# Fitting a nanobody to a dehydratase surface

How does a nanobody hold a surface made of helix, strand and loop? Nonpolar side chains offer surface to bury, exposed backbone offers hydrogen bonds, and any polar group we cover must give up its water. That is our problem on 3-hydroxylacyl-ACP dehydratase from Oceanospirillales. Every structure and binding change here is a computer prediction, with nothing measured.

The target: MCLLDAVSAWDEQQIHCIARSHLSADNPLRQGGRLDALTAIEYAGQAMAIHGSLLQLKAQGGAETEPFAPAQGYLAGVNQCTLYCEDLSQIEEALEILCQRLMADSKGQLYGFEVKAAGRLLACGRVTVILASPGTDD

The starting nanobody: QVQLVEYGGGSVQAGGYLRLSCVASGSGAIILLMGWYRQAPGKERELVASIILGGSPKYADSVKGRFTISRDNAKNTVYLQMNSLKPEDTAVYYCAARAFLGILITYWGQGTQVTVSS

Folding the sequences together gives this model.
Amino acid sequence: MCLLDAVSAWDEQQIHCIARSHLSADNPLRQGGRLDALTAIEYAGQAMAIHGSLLQLKAQGGAETEPFAPAQGYLAGVNQCTLYCEDLSQIEEALEILCQRLMADSKGQLYGFEVKAAGRLLACGRVTVILASPGTDD
Amino acid sequence: QVQLVEYGGGSVQAGGYLRLSCVASGSGAIILLMGWYRQAPGKERELVASIILGGSPKYADSVKGRFTISRDNAKNTVYLQMNSLKPEDTAVYYCAARAFLGILITYWGQGTQVTVSS
């Protein structure tokens, strides 16, 4: 399920997404009527996955005749996470998710992320994403 | 889920023009790329044109200068303006979309026939 509504901007180093799903009663991350602010990491993770997909699509020229194998992305770890609120369901404004690629190599990527609403910082941190190739058996 | 519906196929004489459109509908998806593919009888499906979200269009060499792809993100619609049509452009034209729904998924339209007679 996609938590994000739109990509407002992106380039090779960063992506900015907009979301309103924190306002939905049907949000699958809600527990006990709350949307725990730690779920900001899921919003950031999806933005990072979209960013990786856009970079892959750009590099491949828009899916030549070859089968486009989906990339598998895993959150390998949360390096830092600072929360400035407790419950995202109490935020009435749209969420703004900014993810910035800080380091990248052939096996993984380090992103910084920020989640804001109406200019107020709600969460920030750093996350390591590992891209597994489905071409390796196992 | 995403559904793709193509419009605008048909028959024209060589030198003519057609405009195809493809409307994407569905909930919970962000469409990262839309494009047109074609398949002539006895041939493999080939890319005609594609356009990535926030990026420049790309074209097959065989259609450069004659075809133009454009995208209306507000309507989730992609267009293919086909000018100076040739008999070798005869094919079934398919809309395709690469959409994010938590993972990246490729969707295909049913196809629309374009026939160019000499």

Numbering runs sequentially along each chain, without an antibody scheme. Mutations are always in the binder, and each trial is compared with the reference, the best design so far.

## 1. L101V and I103G

We begin in CDR3, where L101 grazes the target's M1 and C2, and I103 has no lasting contact. The pair is predicted to bind better and becomes the reference. V101 makes a backbone-to-backbone hydrogen bond with target C2, while G103 stays clear. Smaller residues may let the loop settle, though we cannot credit either alone.

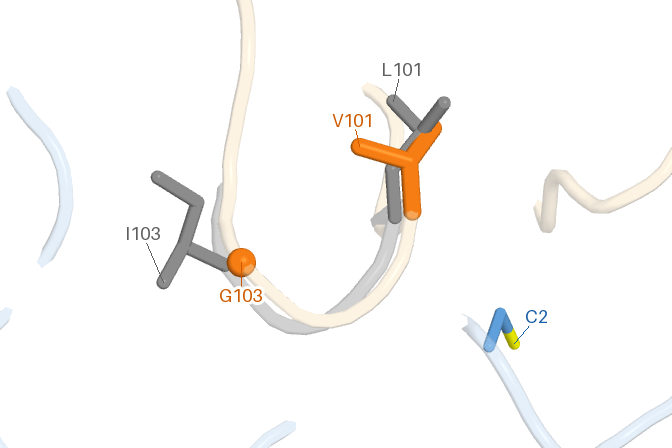
L101V and I103G near target C2, with old side chains gray, new ones orange and target residues blue. The close-ups each come from a single predicted structure, whose polar contacts are dashed; the description keeps to bonds found in a majority of the models.

## 2. L33Q

In CDR1, L33 rests against the target's helical L57. With glutamine, expected affinity is essentially unchanged, and the reference stays. Q33 still meets that leucine, so this contact seems to tolerate a polar tip.

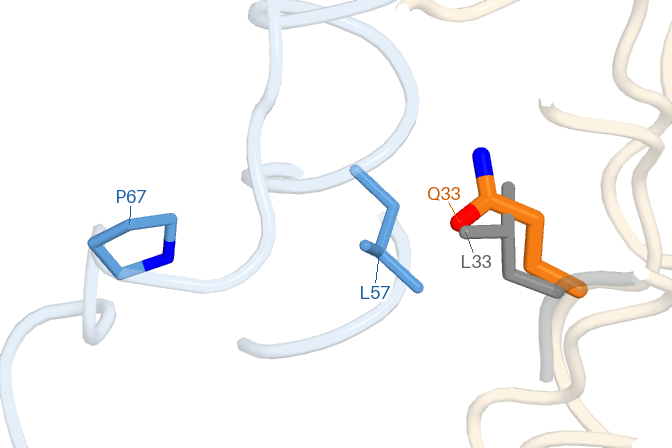
L33Q with target L57 and P67.

## 3. I52F and L53V

In CDR2, I52 contacts the target's W10, L54, L57 and K58. L53 lies against target V7 and hydrogen-bonds through its backbone to W10. This variant is predicted to bind worse. All those contacts persist, so they leave the loss unexplained.

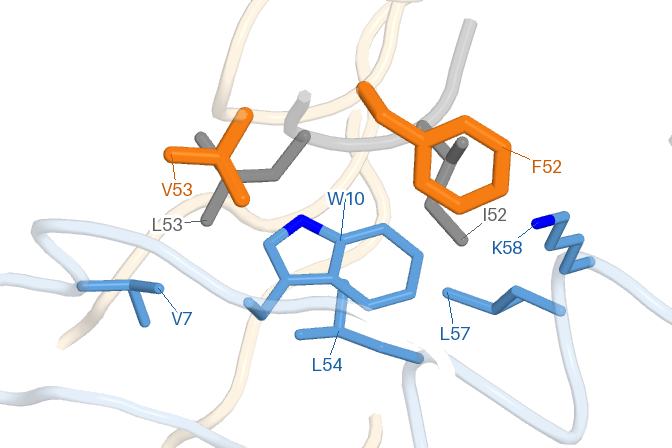
I52F and L53V with target V7, W10, L54, L57 and K58.

## 4. I30Y and G102D

I30, in CDR1, covers the target's C2, L4, D5 and A6, while G102, in CDR3, brushes M1, C2 and Q46. The mutations are expected to reduce affinity sharply. Y30 hydrogen-bonds to the backbone of target V7 but leaves C2 and L4, and D102 only skims M1. An oversized ring or a poorly accommodated charge could be responsible.

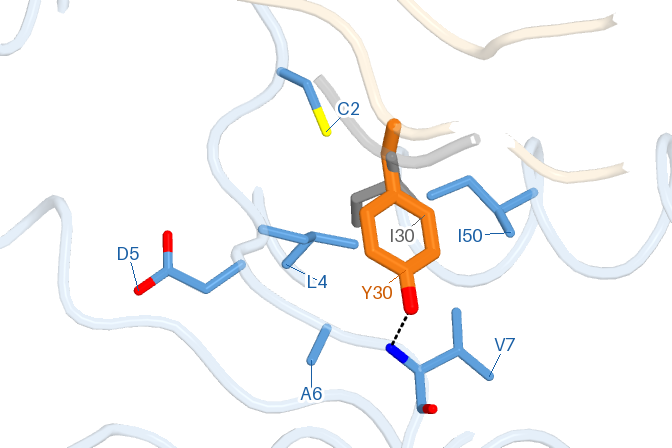
I30Y with target C2, L4, D5, A6, V7 and I50.

## 5. S50N and R98S

S50, in CDR2, just reaches target G62. R98, in CDR3, leans on target F68 and hydrogen-bonds to the backbone of F68 and A69. The pair is about as likely to bind as the reference, by the model. N50 has no persistent partner, and S98 only grazes the target loop. The arginine's bonds may bring little net benefit.

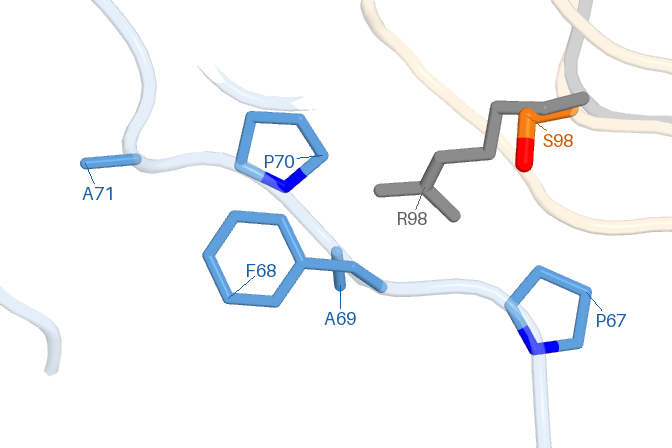
R98S with the target loop from P67 to A71.

## 6. G54S and L104A

G54, in CDR2, lightly touches target W10, and L104, in CDR3, sits against target S53. Predicted binding holds steady. S54 remains peripheral and A104 makes only glancing contacts. The binder's Y37, A96 and T106 now meet target F68, perhaps compensating.

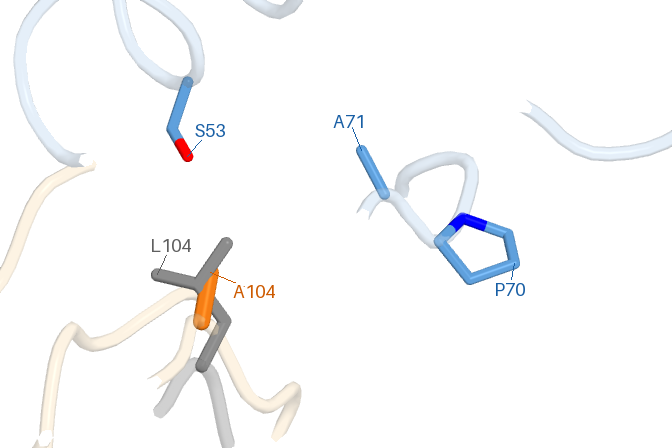
L104A with target S53, P70 and A71.

## 7. S50Y and F100L

S50 is hardly engaged, whereas F100, in CDR3, nestles among the target's C2, Q46, A49 and I50. Together, the mutations make the design far less likely to bind, by the model. The nanobody repositions, Y50 meets target P67 and F68, and L100 loses A49. Leucine may underfill the site, or tyrosine may displace the binder.

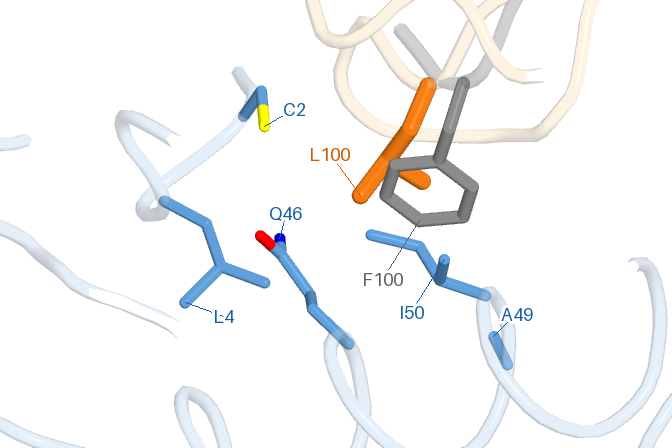
F100L with target C2, L4, Q46, A49 and I50.

## 8. T106S

T106, in CDR3, skims the target's P67. Removing its methyl group leaves expected affinity much the same. S106 brushes target F68 instead, as we might expect at a loosely engaged edge.

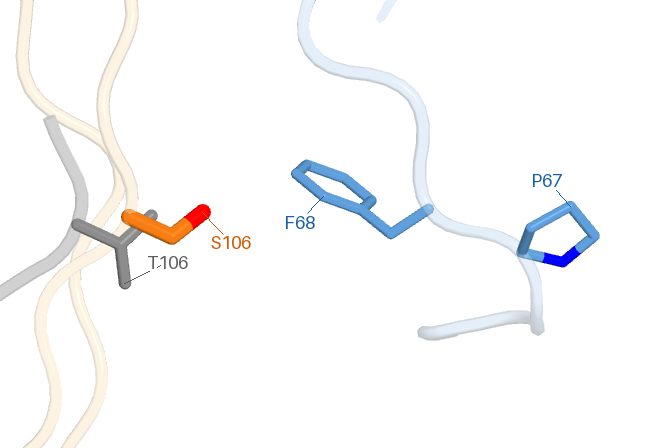
T106S with target P67 and F68.

## 9. G28T and S50T

G28, in CDR1, has a faint contact with target C2, as S50 does with G62. The model predicts no real change in binding. T28 grazes the target's C2, L4 and D5, and T50 grazes P67 and F68. Neither appears to bury enough surface to matter.

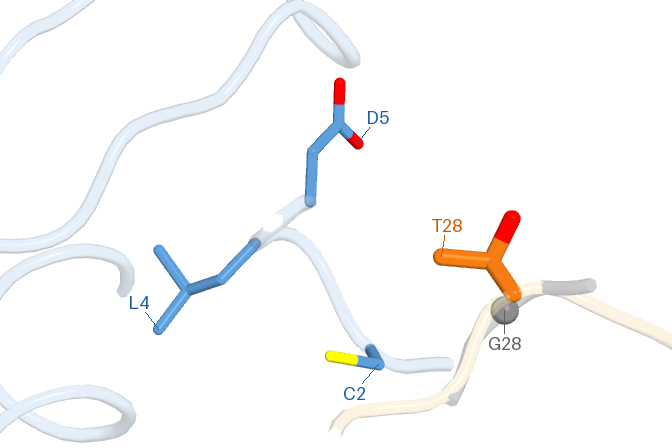
G28T with target C2, L4 and D5.

## 10. L32V

L32, in CDR1, lies along the target helix at I50 and L54. The valine variant is predicted to bind comparably. V32 contacts target L54 and L57 while the binder's I30 picks up target I50, so neighbors may share the job of covering this helix.

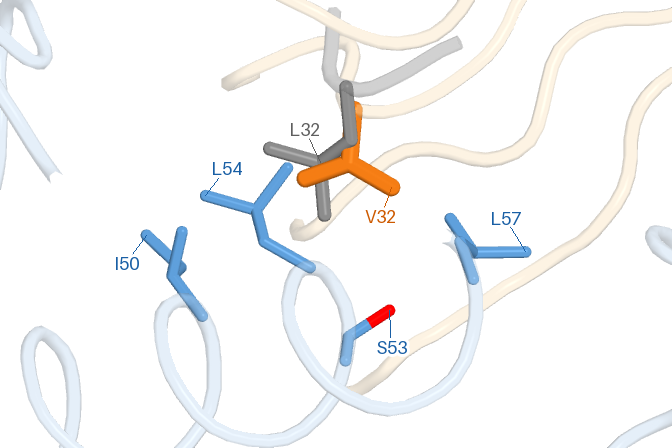
L32V with target I50, S53, L54 and L57.

## 11. K58F and F100H

The binder's K58, in CDR2, rests on target G61, and F100 occupies its site by Q46 and A49. We get a design predicted to bind much worse. F58 keeps G61, but H100 retains only target C2 and I50. A smaller, more polar ring probably suits this site poorly, although K58F could contribute.

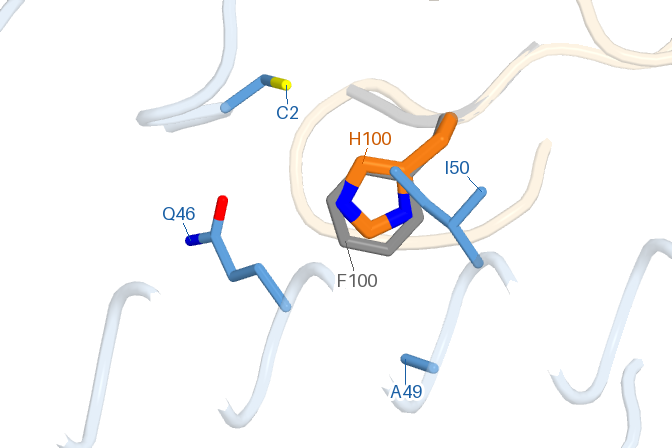
F100H with target C2, Q46, A49 and I50.

## 12. R98G

Now we remove the R98 side chain, which bonds to the target's backbone at F68 and A69. Expected affinity hardly moves. G98 makes only light contact, while the binder's framework residues Y37 and L47 gain hydrogen bonds to the backbone of target E66 and E64. The loop seems able to find other partners.

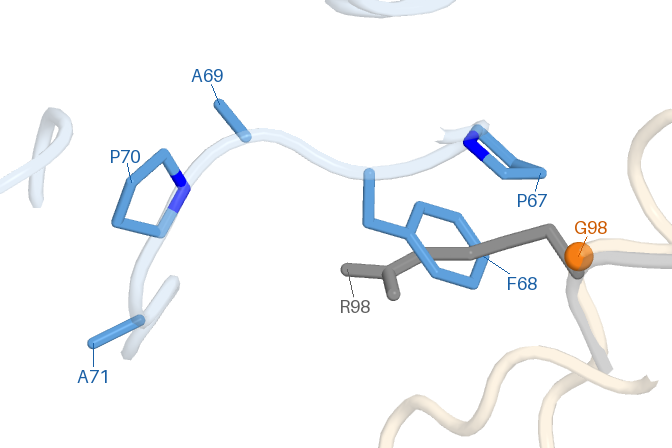
R98G with the target loop from P67 to A71.

## 13. G28S and F100L

G28 sits at the fringe near target C2, and F100 reaches in to A49. This combination is expected to reduce affinity greatly. S28 stays peripheral, L100 again misses target A49, and the binder again moves. Since threonine at 28 was tolerated in trial 9, suspicion falls on losing the phenylalanine, though that mutation is never tested alone.

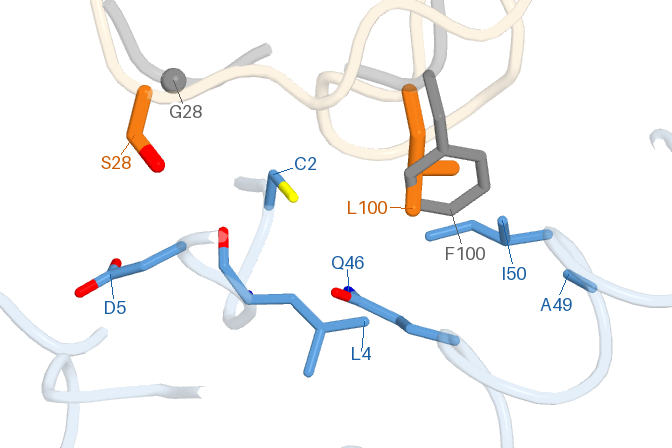
F100L and G28S with target C2, L4, D5, Q46, A49 and I50.

## 14. L53S

L53 touches target V7 and bonds through its backbone to W10. With serine, the design is less likely to bind, by the model. The hydrogen bond survives but the V7 contact disappears, suggesting that nonpolar bulk matters here. The shorter valine may likewise have cost something in trial 3.

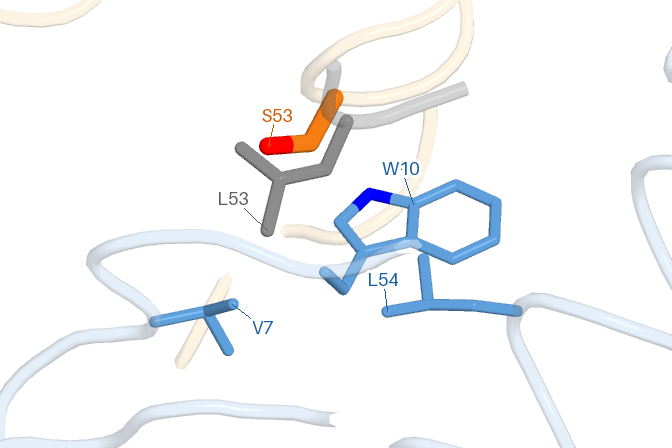
L53S with target V7, W10 and L54.

## 15. S50N

Here we change only S50, which is marginally in reach of target G62. Predicted binding stays level. N50 merely brushes target G61 and G62, apparently too loosely to count.

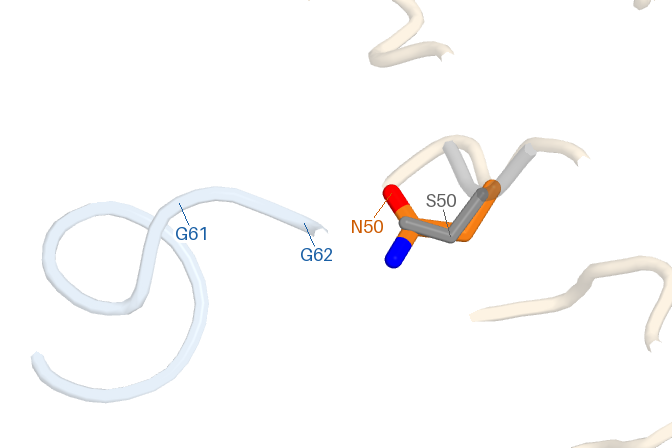
S50N with target G61 and G62.

## 16. I30L and K58S

I30 spans the target's C2, L4, D5 and A6, and the binder's K58 meets G61. The pair is predicted to bind worse. S58 gains a hydrogen bond to the backbone of target G61, but L30 keeps only A6. Leucine differs from isoleucine only in branching, so shape may matter at 30, though the mutations are not separated.

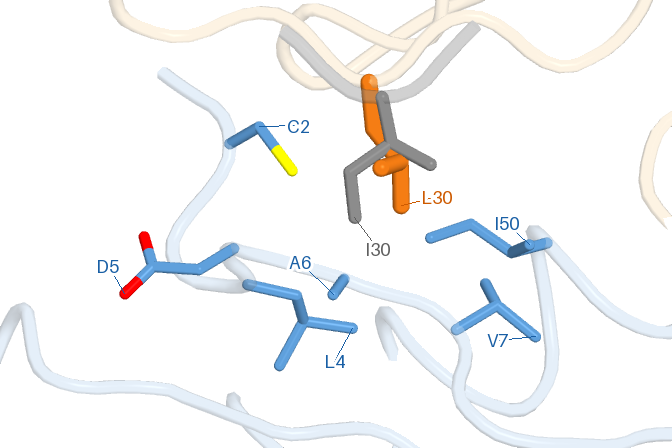
I30L with target C2, L4, D5, A6, V7 and I50.

## 17. I52V

I52 bridges the target's W10 and its helix at L54, L57 and K58. Shortening it has no appreciable effect on expected affinity. V52 only skims target L54 and L57, so the isoleucine's broad contact seems to contribute little.

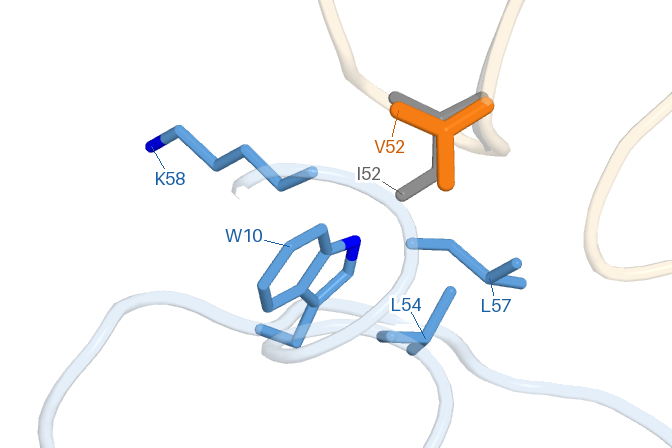
I52V with target W10, L54, L57 and K58.

## 18. R98L

We return to R98, lying against target F68 and bonded to that loop's backbone. Leucine is expected to enhance affinity, and this becomes the reference. L98 contacts the target's L57 and P70, while the binder's Y37 and R45 hydrogen-bond to the backbone of target E66 and T65. Serine and glycine also removed the charge without a gain, so the benefit likely comes from nonpolar packing between helix and loop.

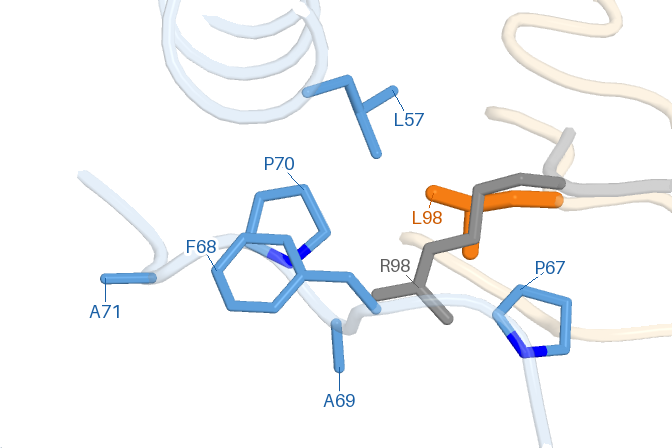
R98L with target L57 and the loop from P67 to A71.

## What the target asks of a binder

The best design carries R98L, L101V and I103G. It is predicted to bind far better than the starting nanobody, with a confidently modelled interface.

Its sequence: QVQLVEYGGGSVQAGGYLRLSCVASGSGAIILLMGWYRQAPGKERELVASIILGGSPKYADSVKGRFTISRDNAKNTVYLQMNSLKPEDTAVYYCAALAFVGGLITYWGQGTQVTVSS

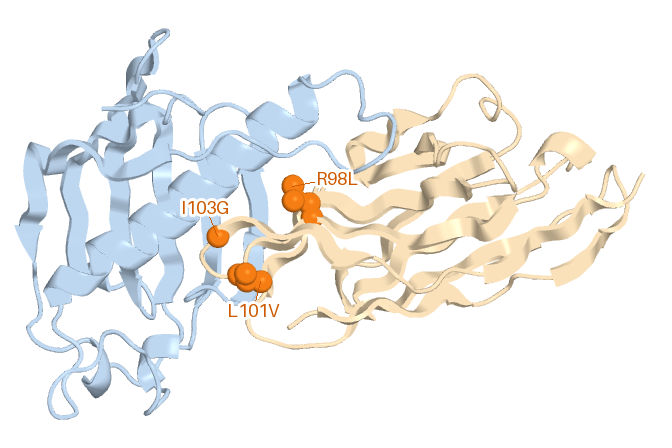
The final complex, with the target pale blue, the binder pale orange and side chains that differ from the start as orange spheres.

The predictions favor well-fitted nonpolar side chains. Leucine at binder position 98 bridges target L57 and P70, and leucine at 53 covers V7. Paired mutations suggest keeping phenylalanine at 100, against target C2, Q46, A49 and I50, and isoleucine at 30, along the N-terminal stretch.

They also favor valine at 101 together with glycine at 103, with a backbone bond to target C2. In the final model, the binder's Y37, R45 and L47 hold the target's backbone from E64 to E66, although mutations never test them.

Binder positions 28, 32, 33, 50, 52, 54, 104 and 106 each accept some change without predicted gain. The model argues against serine at 53 and, less certainly, against a smaller or more polar residue at 100 or a different shape at 30. Across this site, an extra hydrogen bond appears to be a poor trade for lost nonpolar fit.